# Editing a minibinder against a chromosome partitioning protein

The starting design was a helical minibinder of 91 residues, and the prediction could not place it on its target with any confidence. That target was a chromosome partitioning protein from Enteractinococcus coprophilus, possibly a single domain of it. All structures and outcomes here were computed, and none was confirmed by experiment.

Target sequence: MTKTIVFVNAKGGTGKTTSTICIATALAGMREVAVWDADPQGSATDWAEQAADAGQPLPFNVEIPNEVRMKHGPRHTTADYVLIDTPPGHPKVIDEAIAAADFVILPSSPAVIDLDRMLATAASIPAGVPHAALITRANKQTVAYKTAVTFLRDNSVIPVFSNAIGDRQAIQNSFGSRPDIFYDYSAVTDELLEVME

Starting binder sequence: MSRSEREVLALARAVQRAYGTDDEEEAYALLRLYRRFVRRLEREGYSRREARAIAIVIVKALVIKASREGERWDLKEIAEALEAYLEFLRR

Each design was made from the running best and compared with it. Edits always belong to the binder, and every residue numbered above 100 belongs to the target.

## 1. E50->D

With E50->D, predicted binding went down. The edit kept a negative charge in helix 3 while shortening the side chain by one carbon. Neither version had a reliable placement, so contacts could not explain the drop. The starting design remained the running best.

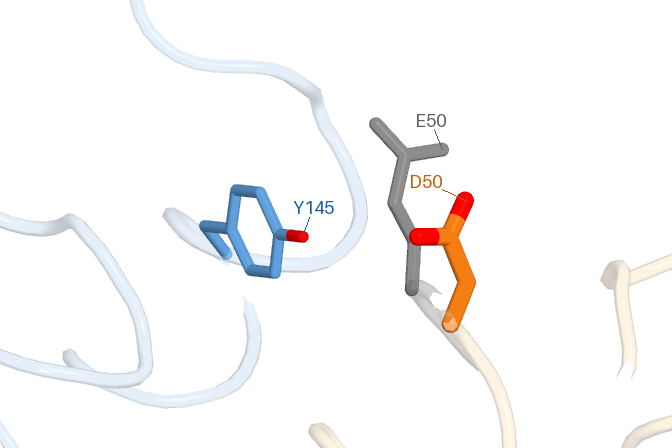
E50->D is shown with target Y145, with the old side chain in gray, the new one in orange and the target residue in blue. Here and below, any dashes link polar atoms that lie close in one sampled model; some don't hold up in repeat predictions, and the text doesn't count them.

## 2. I64->V and Y85->S

In the model, I64->V and Y85->S appeared to leave the binder worse at binding. One edit trimmed a hydrophobic side chain in helix 3, and the other replaced an aromatic ring in helix 4 with a small polar group. Losing nonpolar surface may have hurt, but there was still no dependable pose to check that against. Both edits were dropped.

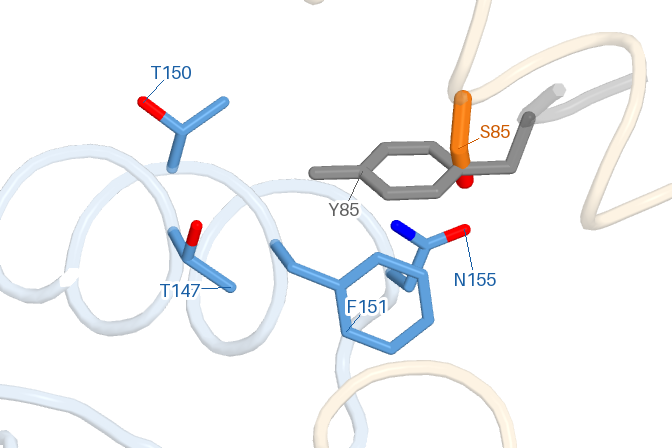
Y85->S is shown with target T147, T150, F151 and N155.

## 3. L62->Y and Y85->F

With L62->Y and Y85->F, the design ranked far above the running best in predicted binding. A defined pose emerged. Y62 in helix 3 lay against target F151, L152 and V157, while F85 in helix 4 met T147 and F151.

Both rings thus touched F151, in a largely hydrophobic patch formed by a target helix and the loop after it. Tyrosine offered a broader, flatter surface than leucine, and phenylalanine had no hydroxyl to bury. Either change could have helped, and both were carried forward.

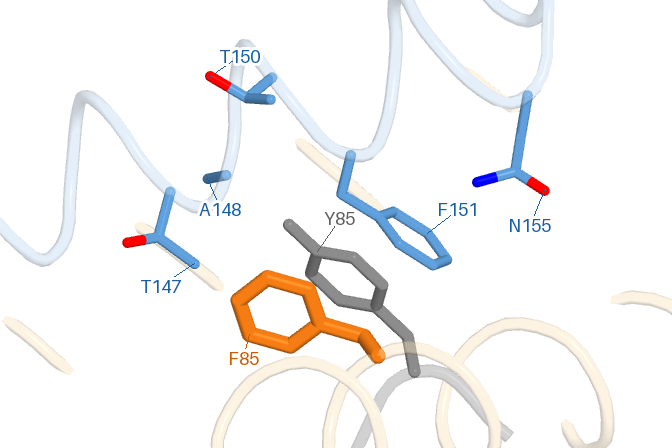
Y85->F is shown with target T147, A148, T150, F151 and N155.

## 4. I54->V

I54->V yielded a binder predicted to grip the target more firmly than the running best. This helix 3 position rested on target A144 before and after, so the contacts did not explain the gain. Valine keeps the branched, nonpolar character of isoleucine with one carbon fewer, which may have suited a close approach to the target helix. The edit was kept.

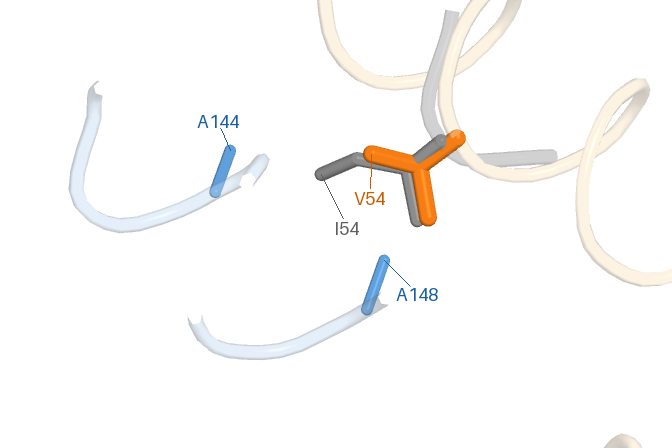
I54->V is shown with target A144 and A148.

## 5. I64->V

In predicted binding, the I64->V variant was essentially unchanged. Isoleucine had reached both L119 and A123 on another target helix, whereas valine reached only A123. The contact between this position and L119 therefore seemed dispensable here. The running best retained I64.

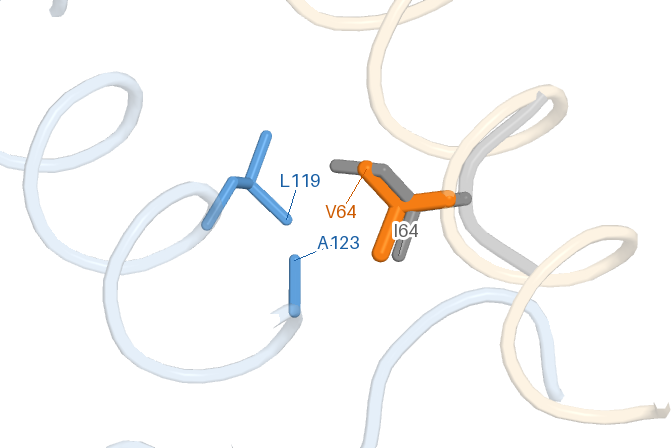
I64->V is shown with target L119 and A123.

## 6. Y62->N, A84->R and F88->Y

Once Y62->N, A84->R and F88->Y were made, the modelled interaction was severely undermined, and the binder lost its defined pose. All three original residues had touched target F151. Y62 had also covered L152 and V157, and F88 had covered T147 and T150.

Asparagine removed a ring from this patch, and arginine put a long, charged side chain where a small alanine had fitted. Both were plausible causes, though their effects could not be separated from that of the hydroxyl added at position 88. None of the edits was kept.

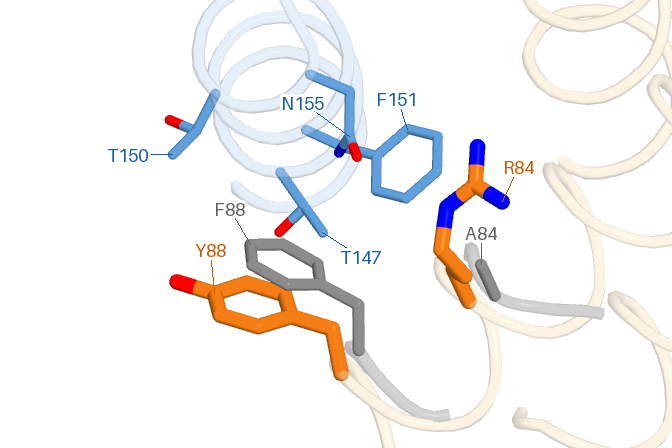
F88->Y and A84->R are shown with target T147, T150, F151 and N155, with the variant laid onto the earlier design's pose.

## 7. A53->K, A61->S and L89->R

After A53->K, A61->S and L89->R, computed binding fell. In helix 3, A53 had sat against target V112, which lysine only grazed. Serine at position 61 kept alanine's contact with L152 but lost L119. Position 89 in helix 4 merely brushed T147 in either form.

Nearby, V57 traded V112 and L115 for L152, Y62 lost F151, and V54 gained A148. Polar groups on a hydrophobic face may have disturbed the seating of helix 3. The edits were discarded.

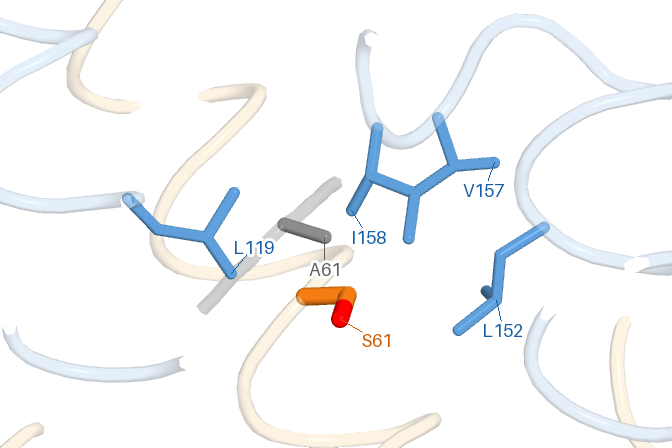
A61->S is shown with target L119, L152, V157 and I158.

## 8. K60->L

K60->L appeared to leave the modelled binder far worse at binding. The lysine in helix 3 had lain against target D116 and formed a salt bridge with it. Leucine cannot pair with a carboxylate, and the variant could no longer be placed reliably. Because the edit stood alone, it suggested that this charge pair helped anchor the binder. K60 stayed.

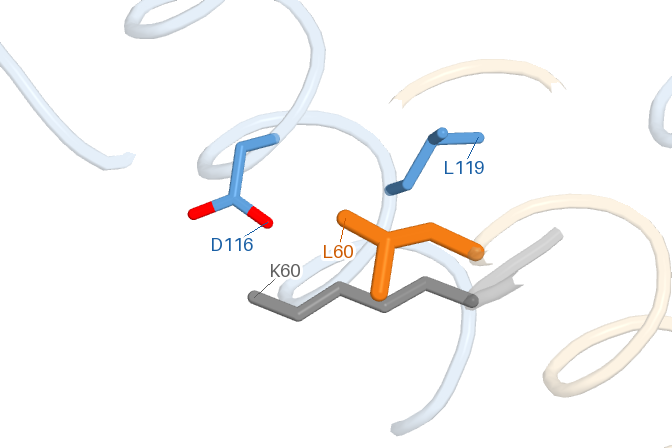
K60->L is shown with target D116 and L119.

## 9. L11->F, V57->I and F88->Y

With L11->F, V57->I and F88->Y, the design was predicted to rank above the running best. Position 11 in helix 1 made no consistent target contact before or after. I57 kept valine's partners, V112 and L115, while offering them more nonpolar surface. Y88 held T147 and F151 but lost T150, and V54 gained A148.

Fuller packing along helix 3 was one possible reason, but no single edit could be credited. The result also suggested that F88->Y had not been the main problem in design 6. All three edits were carried forward.

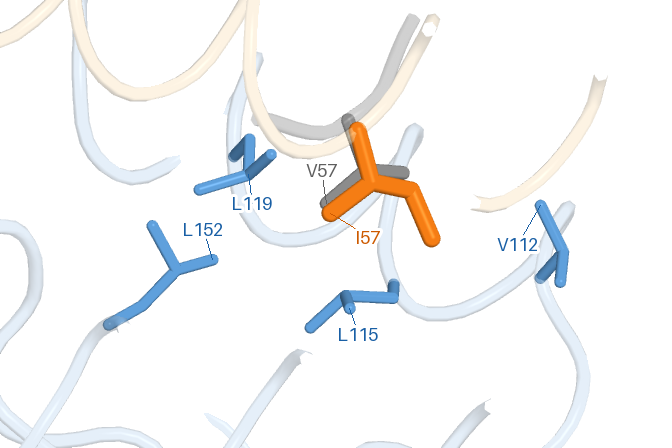
V57->I is shown with target V112, L115, L119 and L152.

## 10. E7->S, A61->P and I64->L

E7->S, A61->P and I64->L gave a binder expected to hold the target far less firmly. Serine removed a helix 1 negative charge that had sat close to target D116. P61 touched L119 as well as L152, while L64 kept A123 and lost L119. V54 also lost A148, and Y62 lost L152.

Proline lacks the backbone amide hydrogen that a helix needs, so distortion of helix 3 may have outweighed any relief of charge repulsion. The edits were set aside.

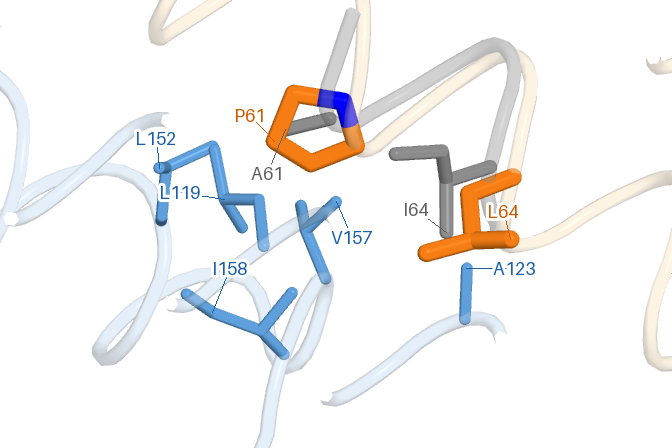
A61->P and I64->L are shown with target L119, A123, L152, V157 and I158.

## 11. I58->L and K60->H

The variant with I58->L and K60->H was heavily impaired in predicted binding. In helix 3, L58 settled against target A148 and L152, where isoleucine had only skimmed L152. H60 made a hydrogen bond to D116 in place of the salt bridge. E50 gained a hydrogen bond to T142 and Y88 gained one to D154, while V54 lost A148 and I57 lost V112.

Histidine is shorter than lysine and mostly uncharged at neutral pH. Together with design 8, this pointed to the missing salt bridge as the likely cost, despite the new contacts. Neither edit was kept.

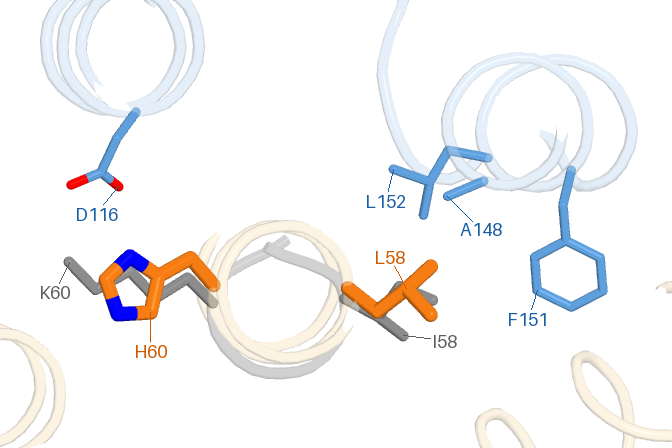
I58->L and K60->H are shown with target D116, A148, F151 and L152.

## 12. Y46->I and E50->D

Once Y46->I and E50->D were made, the computed interaction was preserved at about the level of the running best. Contact with target A144 became marginal at loop position 46 but persisted at position 50. Elsewhere, I57 gained Y145, L89 gained T147, and Y88 formed a hydrogen bond to D154. These small shifts may have offset one another. The running best did not change.

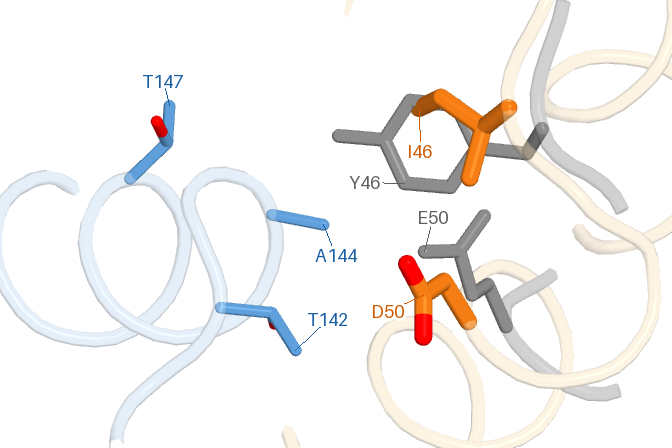
E50->D and Y46->I are shown with target T142, A144 and T147.

## 13. I64->M, R68->F and F85->Y

With I64->M, R68->F and F85->Y, predicted binding dropped sharply. R68 in helix 3 had donated hydrogen bonds to the backbone of target A122 and I125, where a helix runs into a loop. Phenylalanine could not, and instead lay on L119 and A123. M64 kept only L119, I57 exchanged V112 for Y145, and E7 was no longer close to D116.

Y85 retained T147, A148 and F151 but brought a hydroxyl back into that patch. Either this or the lost hydrogen bonds could have been costly. All three edits were dropped.

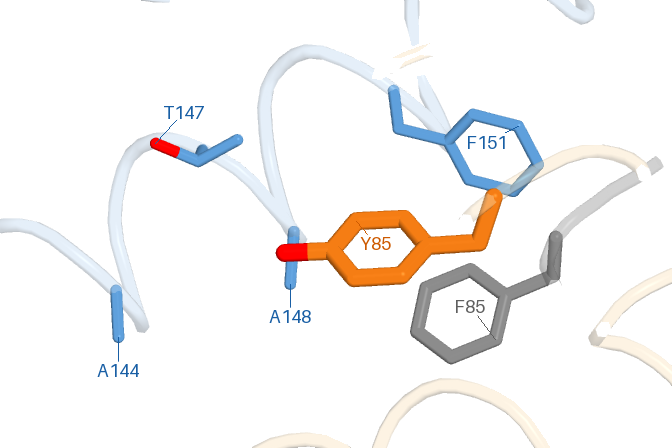
F85->Y is shown with target A144, T147, A148 and F151.

## 14. A18->R, A53->G and L86->I

In the model, A18->R, A53->G and L86->I appeared to make the binder better at binding. Positions 18 in helix 1 and 86 in helix 4 had no persistent target contact in either form. A53 had rested on target V112, whereas glycine only brushed V112 and Y145.

Its neighbours gained, however: V54 reached Y145, and I57 added D116 and L119, although Y62 lost F151. Removing a methyl group may have let helix 3 settle closer, but indirect effects of the other edits remained possible. All three were carried forward.

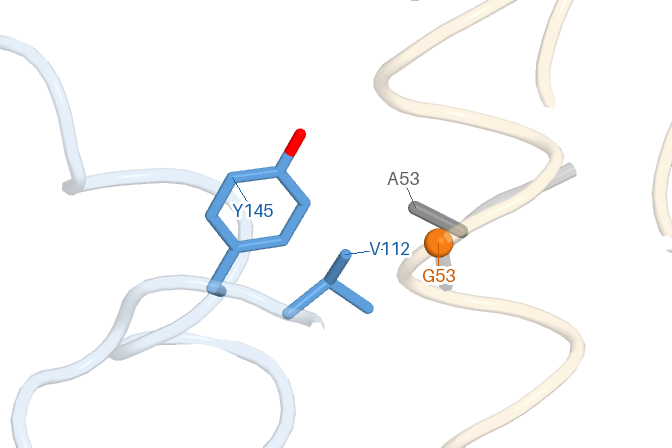
A53->G is shown with target V112 and Y145.

## 15. Y19->R, E50->D and A81->G

With Y19->R, E50->D and A81->G, the design ranked alongside the running best in predicted binding. Position 19 in helix 1 still had no regular target partner, D50 stayed on A144, and position 81 in helix 4 still only grazed F151. R18 gained S124 and Y62 regained F151, but V54 lost A148, A61 lost L119 and Y62 lost L152. The exchanges seemed to balance, and the edits were not adopted.

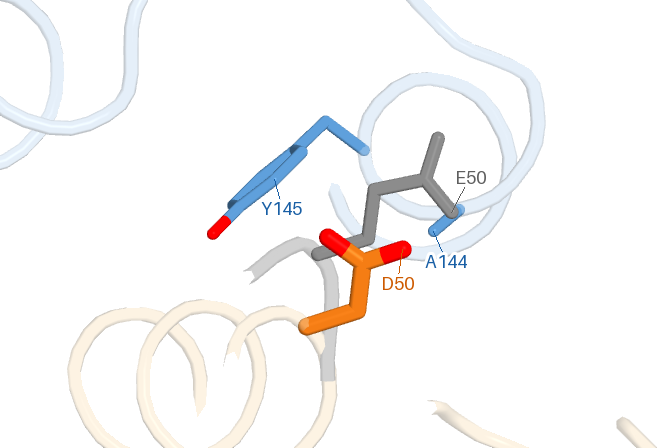
E50->D is shown with target A144 and Y145.

## The final design

Design 14 was the overall best, with a confidently modelled interface and far better predicted binding than the start. It carried L11->F, A18->R, A53->G, I54->V, V57->I, L62->Y, Y85->F, L86->I and F88->Y.

Final binder sequence: MSRSEREVLAFARAVQRRYGTDDEEEAYALLRLYRRFVRRLEREGYSRREARGVAIIIVKAYVIKASREGERWDLKEIAEALEAFIEYLRR

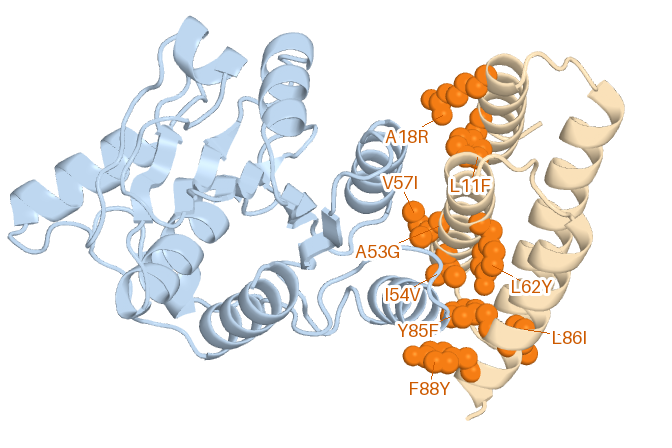
The final complex is shown with the target in pale blue, the binder in pale orange and the side chains that differ from the start as orange spheres.

## What this target wants from a binder

The predictions favored a hydrophobic face on helices 3 and 4. Along helix 3, V54, I57, I58, A61 and I64 supplied aliphatic side chains to the target helices bearing L119 and L152. Aromatic residues covered the adjoining patch, with Y62 on L152 and V157, and F85 and Y88 on T147 and F151. Small residues at positions 53, 61 and 84 went with the better designs, although that evidence came from combined edits.

The favored polar residues had specific partners. The clearest case was a positively charged lysine at position 60 opposite target D116, with less direct support for a hydrogen bond donor at position 68 facing the backbone of A122 and I125. The predictions argued against removing the K60 charge and, more tentatively, against losing the rings at positions 62 and 85, adding charged or polar groups to the hydrophobic face, or placing proline within helix 3.